# Side-chain replacements in a minibinder against a Mammaliicoccus mobilization protein

Target, the mobilization protein (possibly one domain of it): MTRSDQKAITFKITTKEYEKIKQIAKSCHMSPTEFSRHQALGNQITPTVLEVTDSENHVSSHRYNLLEKAYAKQKAKNLKITKDYQKAIENIHKDYEKVSIINQLIPYIQIDGTIDNEALKNDKDLLTALSQLDY

Starting binder: DNIEEVRELADYVEKLFESGDPDSEEKLWRGLIRLIRDIVSEIQELEEKGDPDNVEEFKELREALKIAIKILKELIDDN

A model of the two together, with the target as the first chain:
């Protein structure tokens, strides 16, 4: 008999999906149905249980464990962002020597914006350096 | 904002290069040198800010620099 303020949601999942949900729910001290409900509502659930001995602290330890998992995820994401940024800086610094060589073209740019090809052709060291630029 | 200006200039330079029009070579040299200087200036500005969220902007600017250098080398080989 359905209560007036409750509705049922039914869905089918594979046996592998069920066993996975069952394991995660067990680690959170929830039934598979209760765990699925929290996930569908967007509630944060931490699978790891803190070692706390009374019933109120047991529930608080569960929520605390969820928070620890979320924090560790965010910390790892921030570390990856920082590492990616440092790598990007290292790559850019390798490119600065290339730009220094390209800037040596500036004296060959004439007032009207054209290149003084006759003068440039005589600068063999610059032409060699430009030809050796790597991508 | 400044990155968008770099992108527009890069598109202009690339289109000039792809056209292969010898009459546009002066514009191509001028545009190319300006583009390279603008890319480096923007990179330096982002580096001074030190904001790790700028990684995608660094990648975009570095790709634009690679294209500009490729075009530059081809212009030098043609001369």
């Amino acid at each position: 008999m359905t209560r007036s303020d409750q509705k049922a949601i039914t869905f089918k999942i594979t046996t592998k999906e069920y066993e996975k949900i069952k394991q995660i729910a067990k680690s959170c001290h929830m039934s598979p149905t209760e765990f699925s409900r929290h996930q569908a509502l967007g509630n944060q659930i931490t699978p790891t249980v803190l070692e706390v001995t009374d019933s109120e602290n047991h529930v608080s330890s569960h929520r605390y464990n969820l928070l620890e998992k979320a924090y560790a995820k965010q910390k790892a994401k921030n570390l990856k962002i920082t590492k990616d940024y440092q790598k990007a800086i290292e790559n850019i610094h390798k490119d600065y020597e290339k730009v220094s060589i390209i800037n040596q073209l500036i004296p060959y740019i004439q007032i009207d914006g054209t290149i003084d090809n006759e003068a440039l052709k005589n600068d063999k060291d610059l032409l060699t350096a430009l030809s050796q630029l790597d991508y | 904002d400044n990155i968008e200006e770099v992108r527009e200039l890069a598109d202009y330079v690339e289109k000039l290069f792809e056209s292969g029009d010898p009459d546009s070579e002066e514009k191509l040299w001028r545009g190319l040198i300006r583009l390279i200087r603008d890319i480096v200036s923007e990179i330096q500005e982002l580096e001074e800010k030190g904001d790790p969220d700028n990684v995608e902007e660094f990648k975009e600017l570095r790709e634009a620099l690679k294209i500009a250098i490729k075009i530059l080398k081809e212009l030098i080989d043609d001369n």

The binder's helices 2 and 3 lie along a largely helical site running from target I81 to Y135. The site offers hydrophobic side chains such as Y85, I92, V99 and I102, interspersed with polar H93, D95 and K98. The binder has 79 residues, so every higher residue number belongs to the target.

All structures and effects on binding come from computation rather than experiment. Each variant is built on, and compared with, the template, meaning the best design so far.

## 1. L65→D

Binder L65, in helix 3, rests against target D95 and V99. With aspartate there, predicted affinity falls. The complex cannot be modelled reliably, but a negative charge probably suits neither acidic D95 nor nonpolar V99.

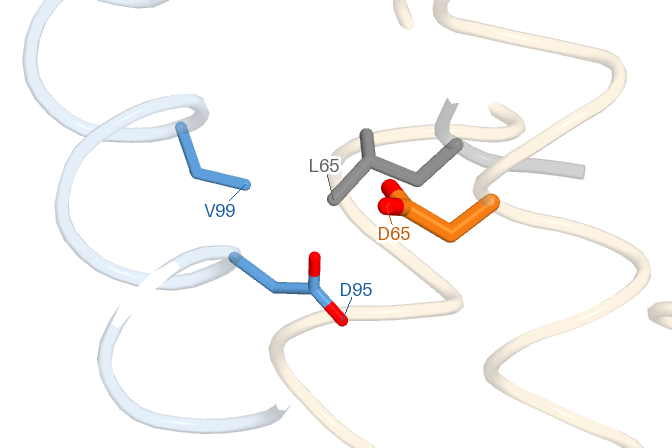
L65→D beside D95 and V99, with the old side chain gray, the new one orange and target residues blue. The close-ups each come from a single predicted structure, whose polar contacts are dashed; a bond that most other predictions lack is treated as absent in the text.

## 2. E47→Y

In helix 2, E47 touches target I89 and hydrogen-bonds to H93 and Y96. Tyrosine lowers predicted affinity. No dependable pose emerges, though the bulky ring plausibly cannot reproduce the carboxylate's hydrogen bonds.

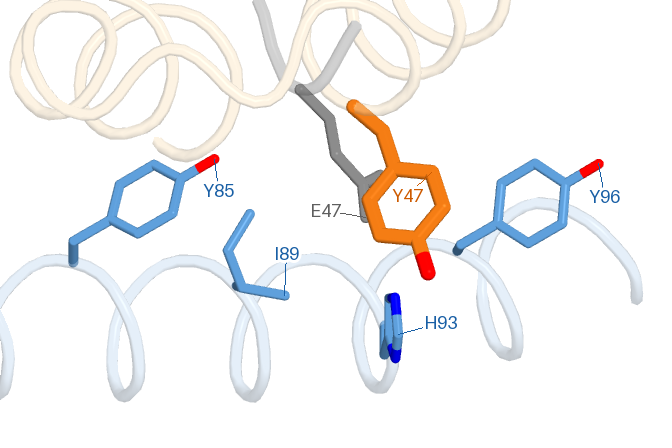
E47→Y with target Y85, I89, H93 and Y96.

## 3. E47→K and F58→Y

The hydrogen-bonding E47 changes along with helix 3's F58, which lies against target Y85, A88, I89 and I92. Predicted affinity falls, and the binder's placement is uncertain. Either the charge reversal or a hydroxyl in a hydrophobic patch could be responsible.

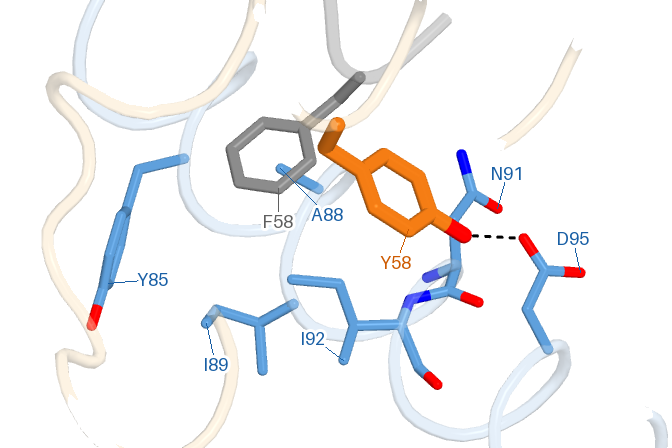
F58→Y among target residues including Y85, A88, I89 and I92.

## 4. D53→I

Loop residue D53 only grazes target I81. Predicted affinity is about the same with isoleucine, so the starting design remains the template. I53 finds no lasting partner, which may explain why its hydrophobicity adds nothing.

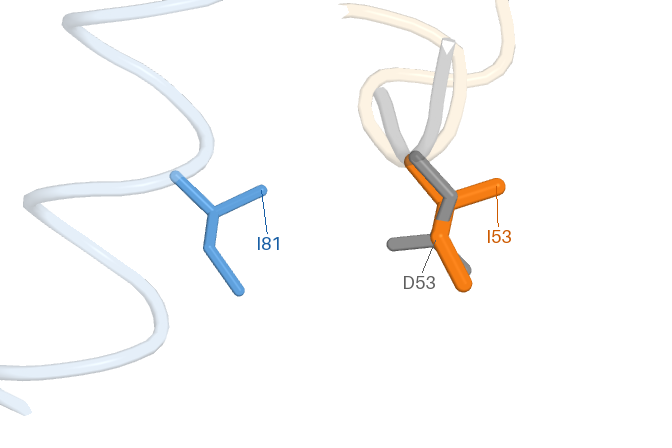
D53→I near target I81.

## 5. E26→A

E26, in helix 2, brushes target loop residues D112 and G113. Predicted affinity rises, and this variant becomes the template. A26 settles against G113, while binder N79 picks up target N117. Removing a negative charge near D112 may let the loop sit more comfortably.

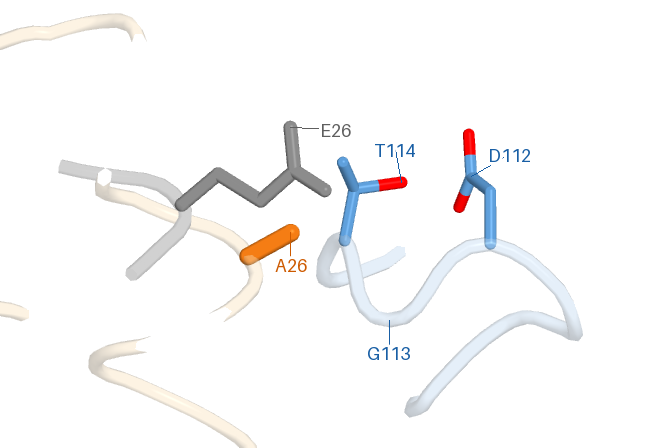
E26→A beside target D112, G113 and T114.

## 6. K66→G

Helix 3's K66 leans on target Y135. The replacement raises predicted affinity and is carried forward. G66 hardly reaches Y135, and binder V55 loses target D84. These contacts do not explain the gain, particularly as glycine usually destabilizes helices.

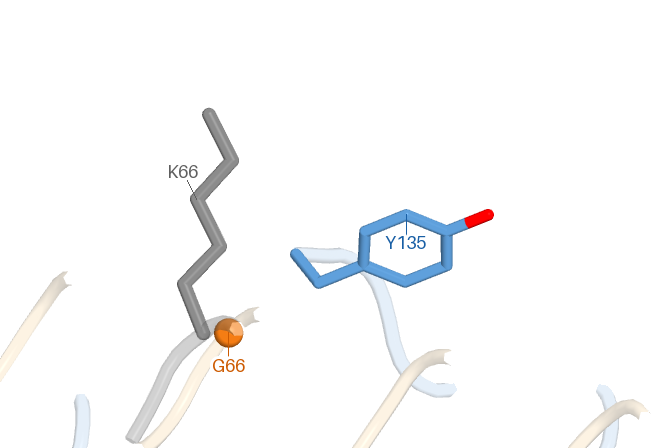
K66→G next to target Y135.

## 7. L72→M

L72, in helix 3, meets target I102 and L105. Predicted affinity falls sharply. M72 keeps only I102, and helix 2's contacts rearrange: W29 gains target I109 and a hydrogen bond to the G113 backbone, I33 trades I109 for I106, A26 leaves G113, and R30 loses its hydrogen bond to the D112 backbone. In this template, the longer side chain seems to disturb the surrounding fit.

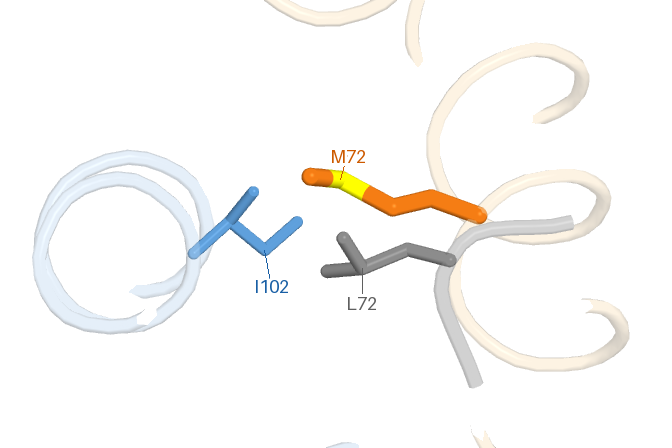
L72→M with target I102, the old binder laid onto the new pose.

## 8. N54→F and K70→R

Loop residue N54 has no stable target contact, while K70 in helix 3 touches target Y135. Predicted affinity rises, and both replacements join the template. R70 still lies on Y135, and F54 remains unengaged. Arginine's flat, charged end may suit the aromatic ring, but neither replacement can be credited alone.

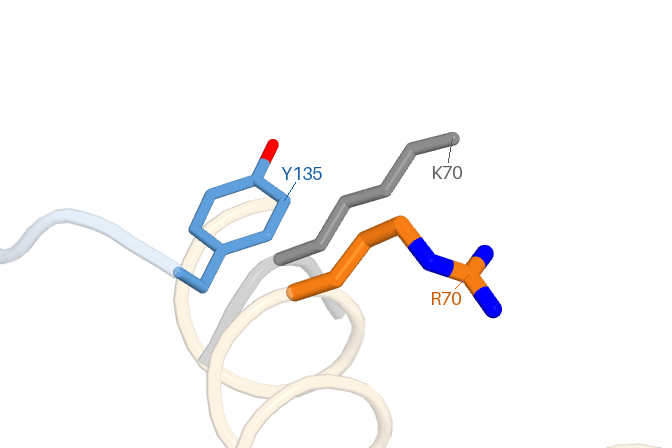
K70→R beside target Y135.

## 9. D1→S and I36→N

The N-terminal D1 makes no lasting target contact, whereas I36 in helix 2 sits on target V99 and I102. A large fall in predicted affinity follows. S1 stays free, and N36 keeps I102 and hydrogen-bonds to N103 but loses V99. Binder L72 gains L130, while Q44 loses Y96 and I69 loses I102. The likelier cause is the polar amide, whose new bond may not repay its burial, though the pair leaves this unproven.

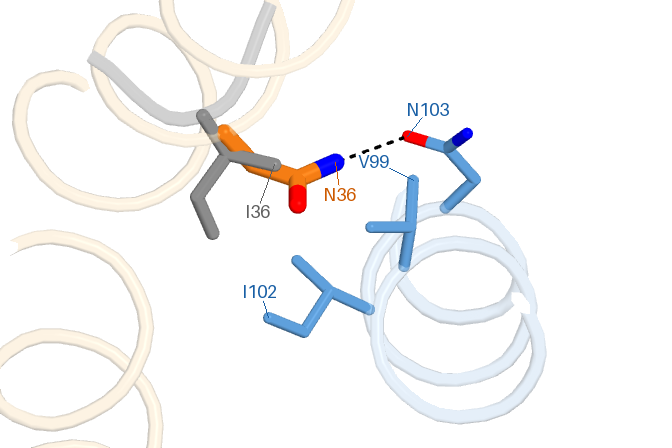
I36→N with target V99, I102 and N103.

## 10. W29→L

W29, in helix 2, spans target L105 and I115. With leucine, predicted affinity drops steeply. L29 touches I109 and I115, and binder I76 gains L105, but I69, L72 and N79 lose L133, L105 and N117, respectively. The broad indole ring probably supports packing across this end of the interface.

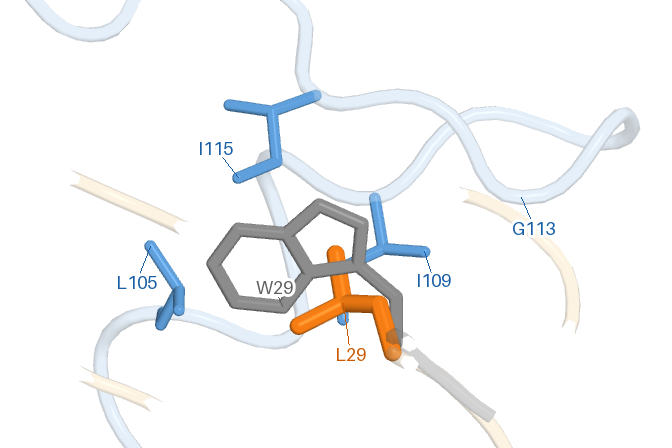
W29→L among target L105, I109, G113 and I115.

## 11. I33→F and P52→V

Helix 2's I33 contacts target I109, and loop residue P52 contacts Y85. Together the replacements raise predicted affinity, and both are kept. F33 reaches I102 and L105 as well as I109, V52 adds I81 to Y85, and binder R62 now presses against D95. Both new side chains cover more hydrophobic surface, so either could contribute.

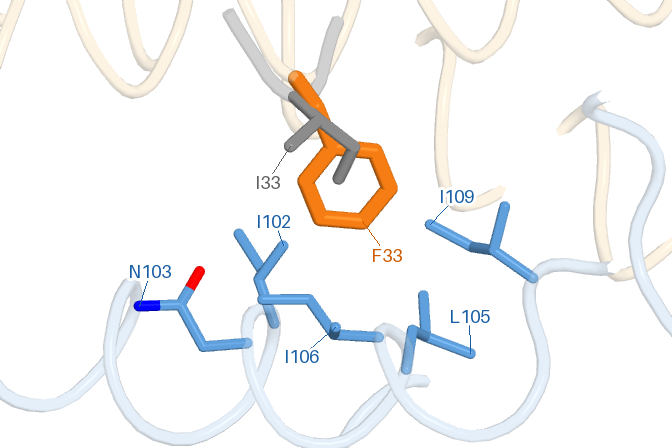
I33→F with target residues including I102, L105 and I109.

## 12. L72→I

In the new template, L72 still touches target I102 and L105. Predicted affinity holds about level, and leucine stays. I72 loses L105, while binder W29 gains I109 and F33 gains I106. With F33 also covering L105, the loss may matter little.

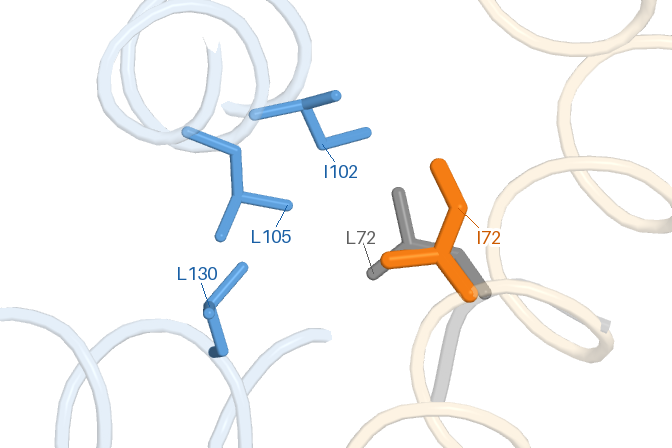
L72→I near target I102, L105 and L130.

## 13. Q44→R

Q44, in helix 2, lies against target Y96. Arginine leaves predicted affinity essentially unchanged and is not adopted. It touches the same ring, suggesting that either long side chain serves.

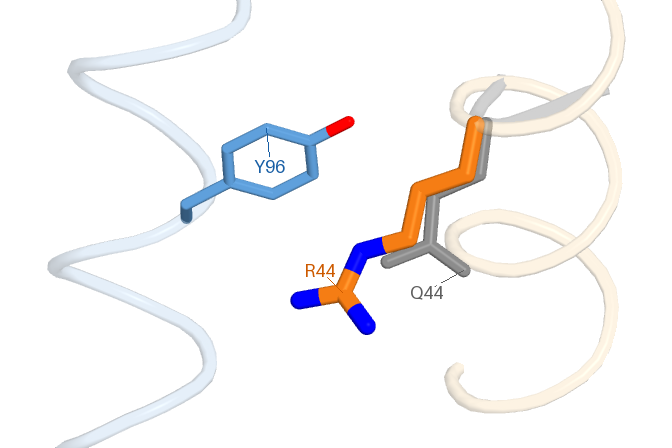
Q44→R beside target Y96.

## 14. L72→M

Methionine again replaces the leucine on target I102 and L105, now in a template that includes F33. Predicted affinity barely moves, and the template stands. M72 contacts I102, L105 and L130, while binder F33 gives up L105 and I76 gives up L130. W29 gains I109, F33 gains I106, and E25 hydrogen-bonds to the I115 backbone. The contrast with variant 7 suggests that tolerance here depends on the neighbors, plausibly F33, although other positions also differ.

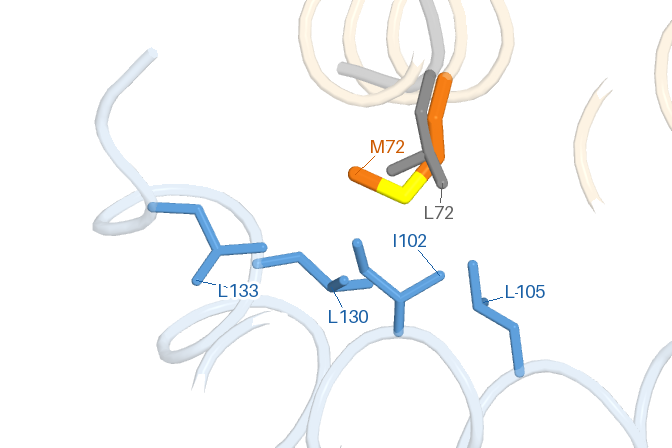
L72→M with target I102, L105, L130 and L133.

## 15. N2→A and E25→L

N2, in helix 1, has no regular target partner, and E25, in helix 2, rests on target T114. Predicted affinity falls a long way, with no trustworthy model of the complex. Leucine may suit this polar loop residue poorly, but an effect of N2→A cannot be excluded.

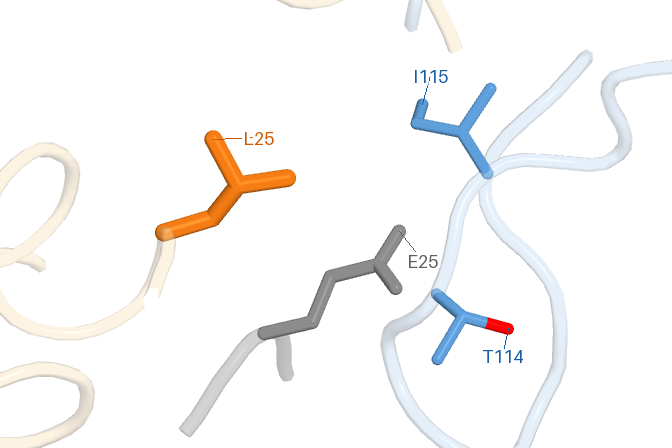
E25→L near target T114 and I115, the variant laid onto the earlier design's pose.

## 16. K49→E

K49, in helix 2, does not consistently touch the target. Reversing its charge has little effect on predicted affinity, so lysine remains. E49 is equally unengaged, which probably accounts for the indifference.

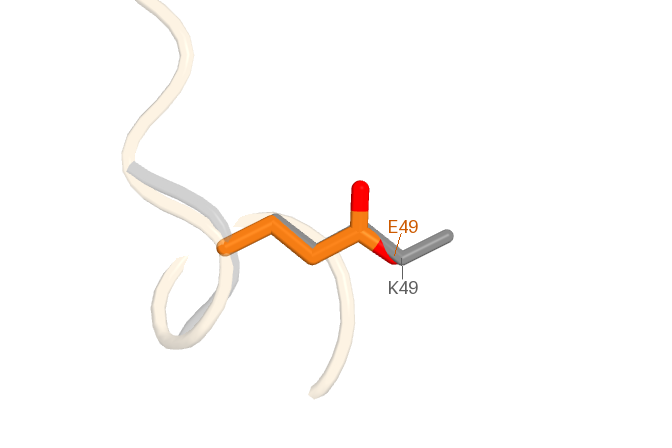
K49→E, with no target residue close enough to draw.

## 17. I36→A

I36, on target V99 and I102, is now replaced alone. Predicted affinity falls. A36 scarcely reaches either partner, and binder I69 loses I102. New contacts from W29 to I109, F33 to I106 and V40 to Y96 apparently cannot make up for the missing nonpolar bulk, a reading that also fits variant 9.

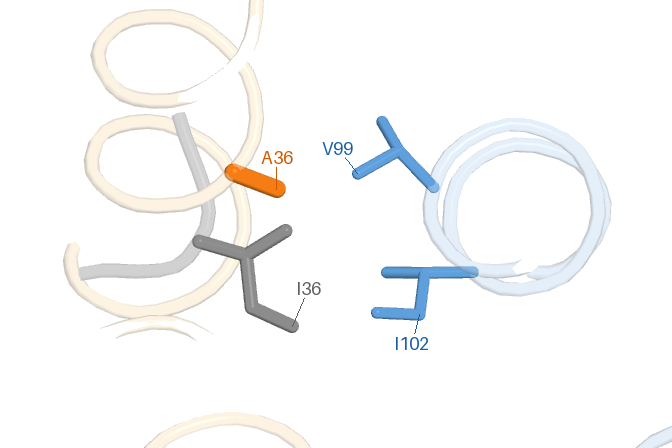
I36→A with target V99 and I102.

## 18. V6→A

Helix 1's V6 has no persistent target contact. Predicted affinity stays much the same, and valine is retained. Binder V40 gains target Y96, but A6 itself engages nothing, consistent with a position outside the interface.

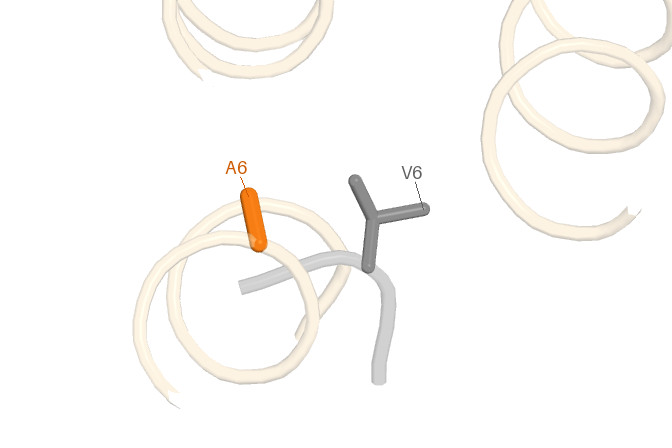
V6→A, the old binder laid onto the new pose, with no target residue near enough to draw.

## The resulting design

The best design is variant 11, which carries E26→A, I33→F, P52→V, N54→F, K66→G and K70→R. Its predicted affinity is far above that of the start, and its interface is modelled with confidence.

Final binder: DNIEEVRELADYVEKLFESGDPDSEAKLWRGLFRLIRDIVSEIQELEEKGDVDFVEEFKELREALGIAIRILKELIDDN

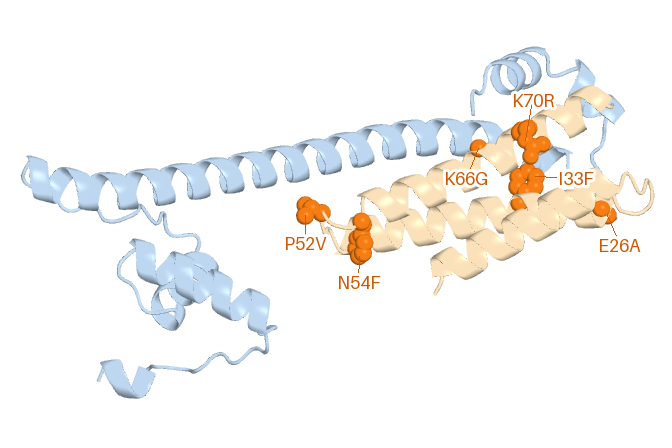
The final complex, with the target pale blue, the binder pale orange and side chains that differ from the start as orange spheres.

## What this target wants from a binder

The predictions favor a continuous hydrophobic face on helices 2 and 3. The clearest needs are a large aromatic at binder position 29 against target I115, a bulky aliphatic at 36 against V99 and I102, and a nonpolar residue at 65 against V99. F33 and V52, favored as a pair, extend this face, while F58 covers target Y85, I89 and I92. Leucine is the safest choice at 72, where methionine's effect depends on the template.

Among polar contacts, the models favor keeping E47 for target H93 and Y96. They also retain the R62 salt bridge to D95 and the K73 hydrogen bonds to the target backbone, though neither position is varied. Alanine suits position 26 beside target D112 and G113, and glycine outperforms lysine at 66 for unclear reasons. E25, on T114, is prudent to keep.

The predictions argue against shrinking the central hydrophobic side chains or replacing them with polar or charged ones, even when a new hydrogen bond forms. Lone replacements outside or at the rim of the interface, as at 6, 49 and 53, are expected to offer little.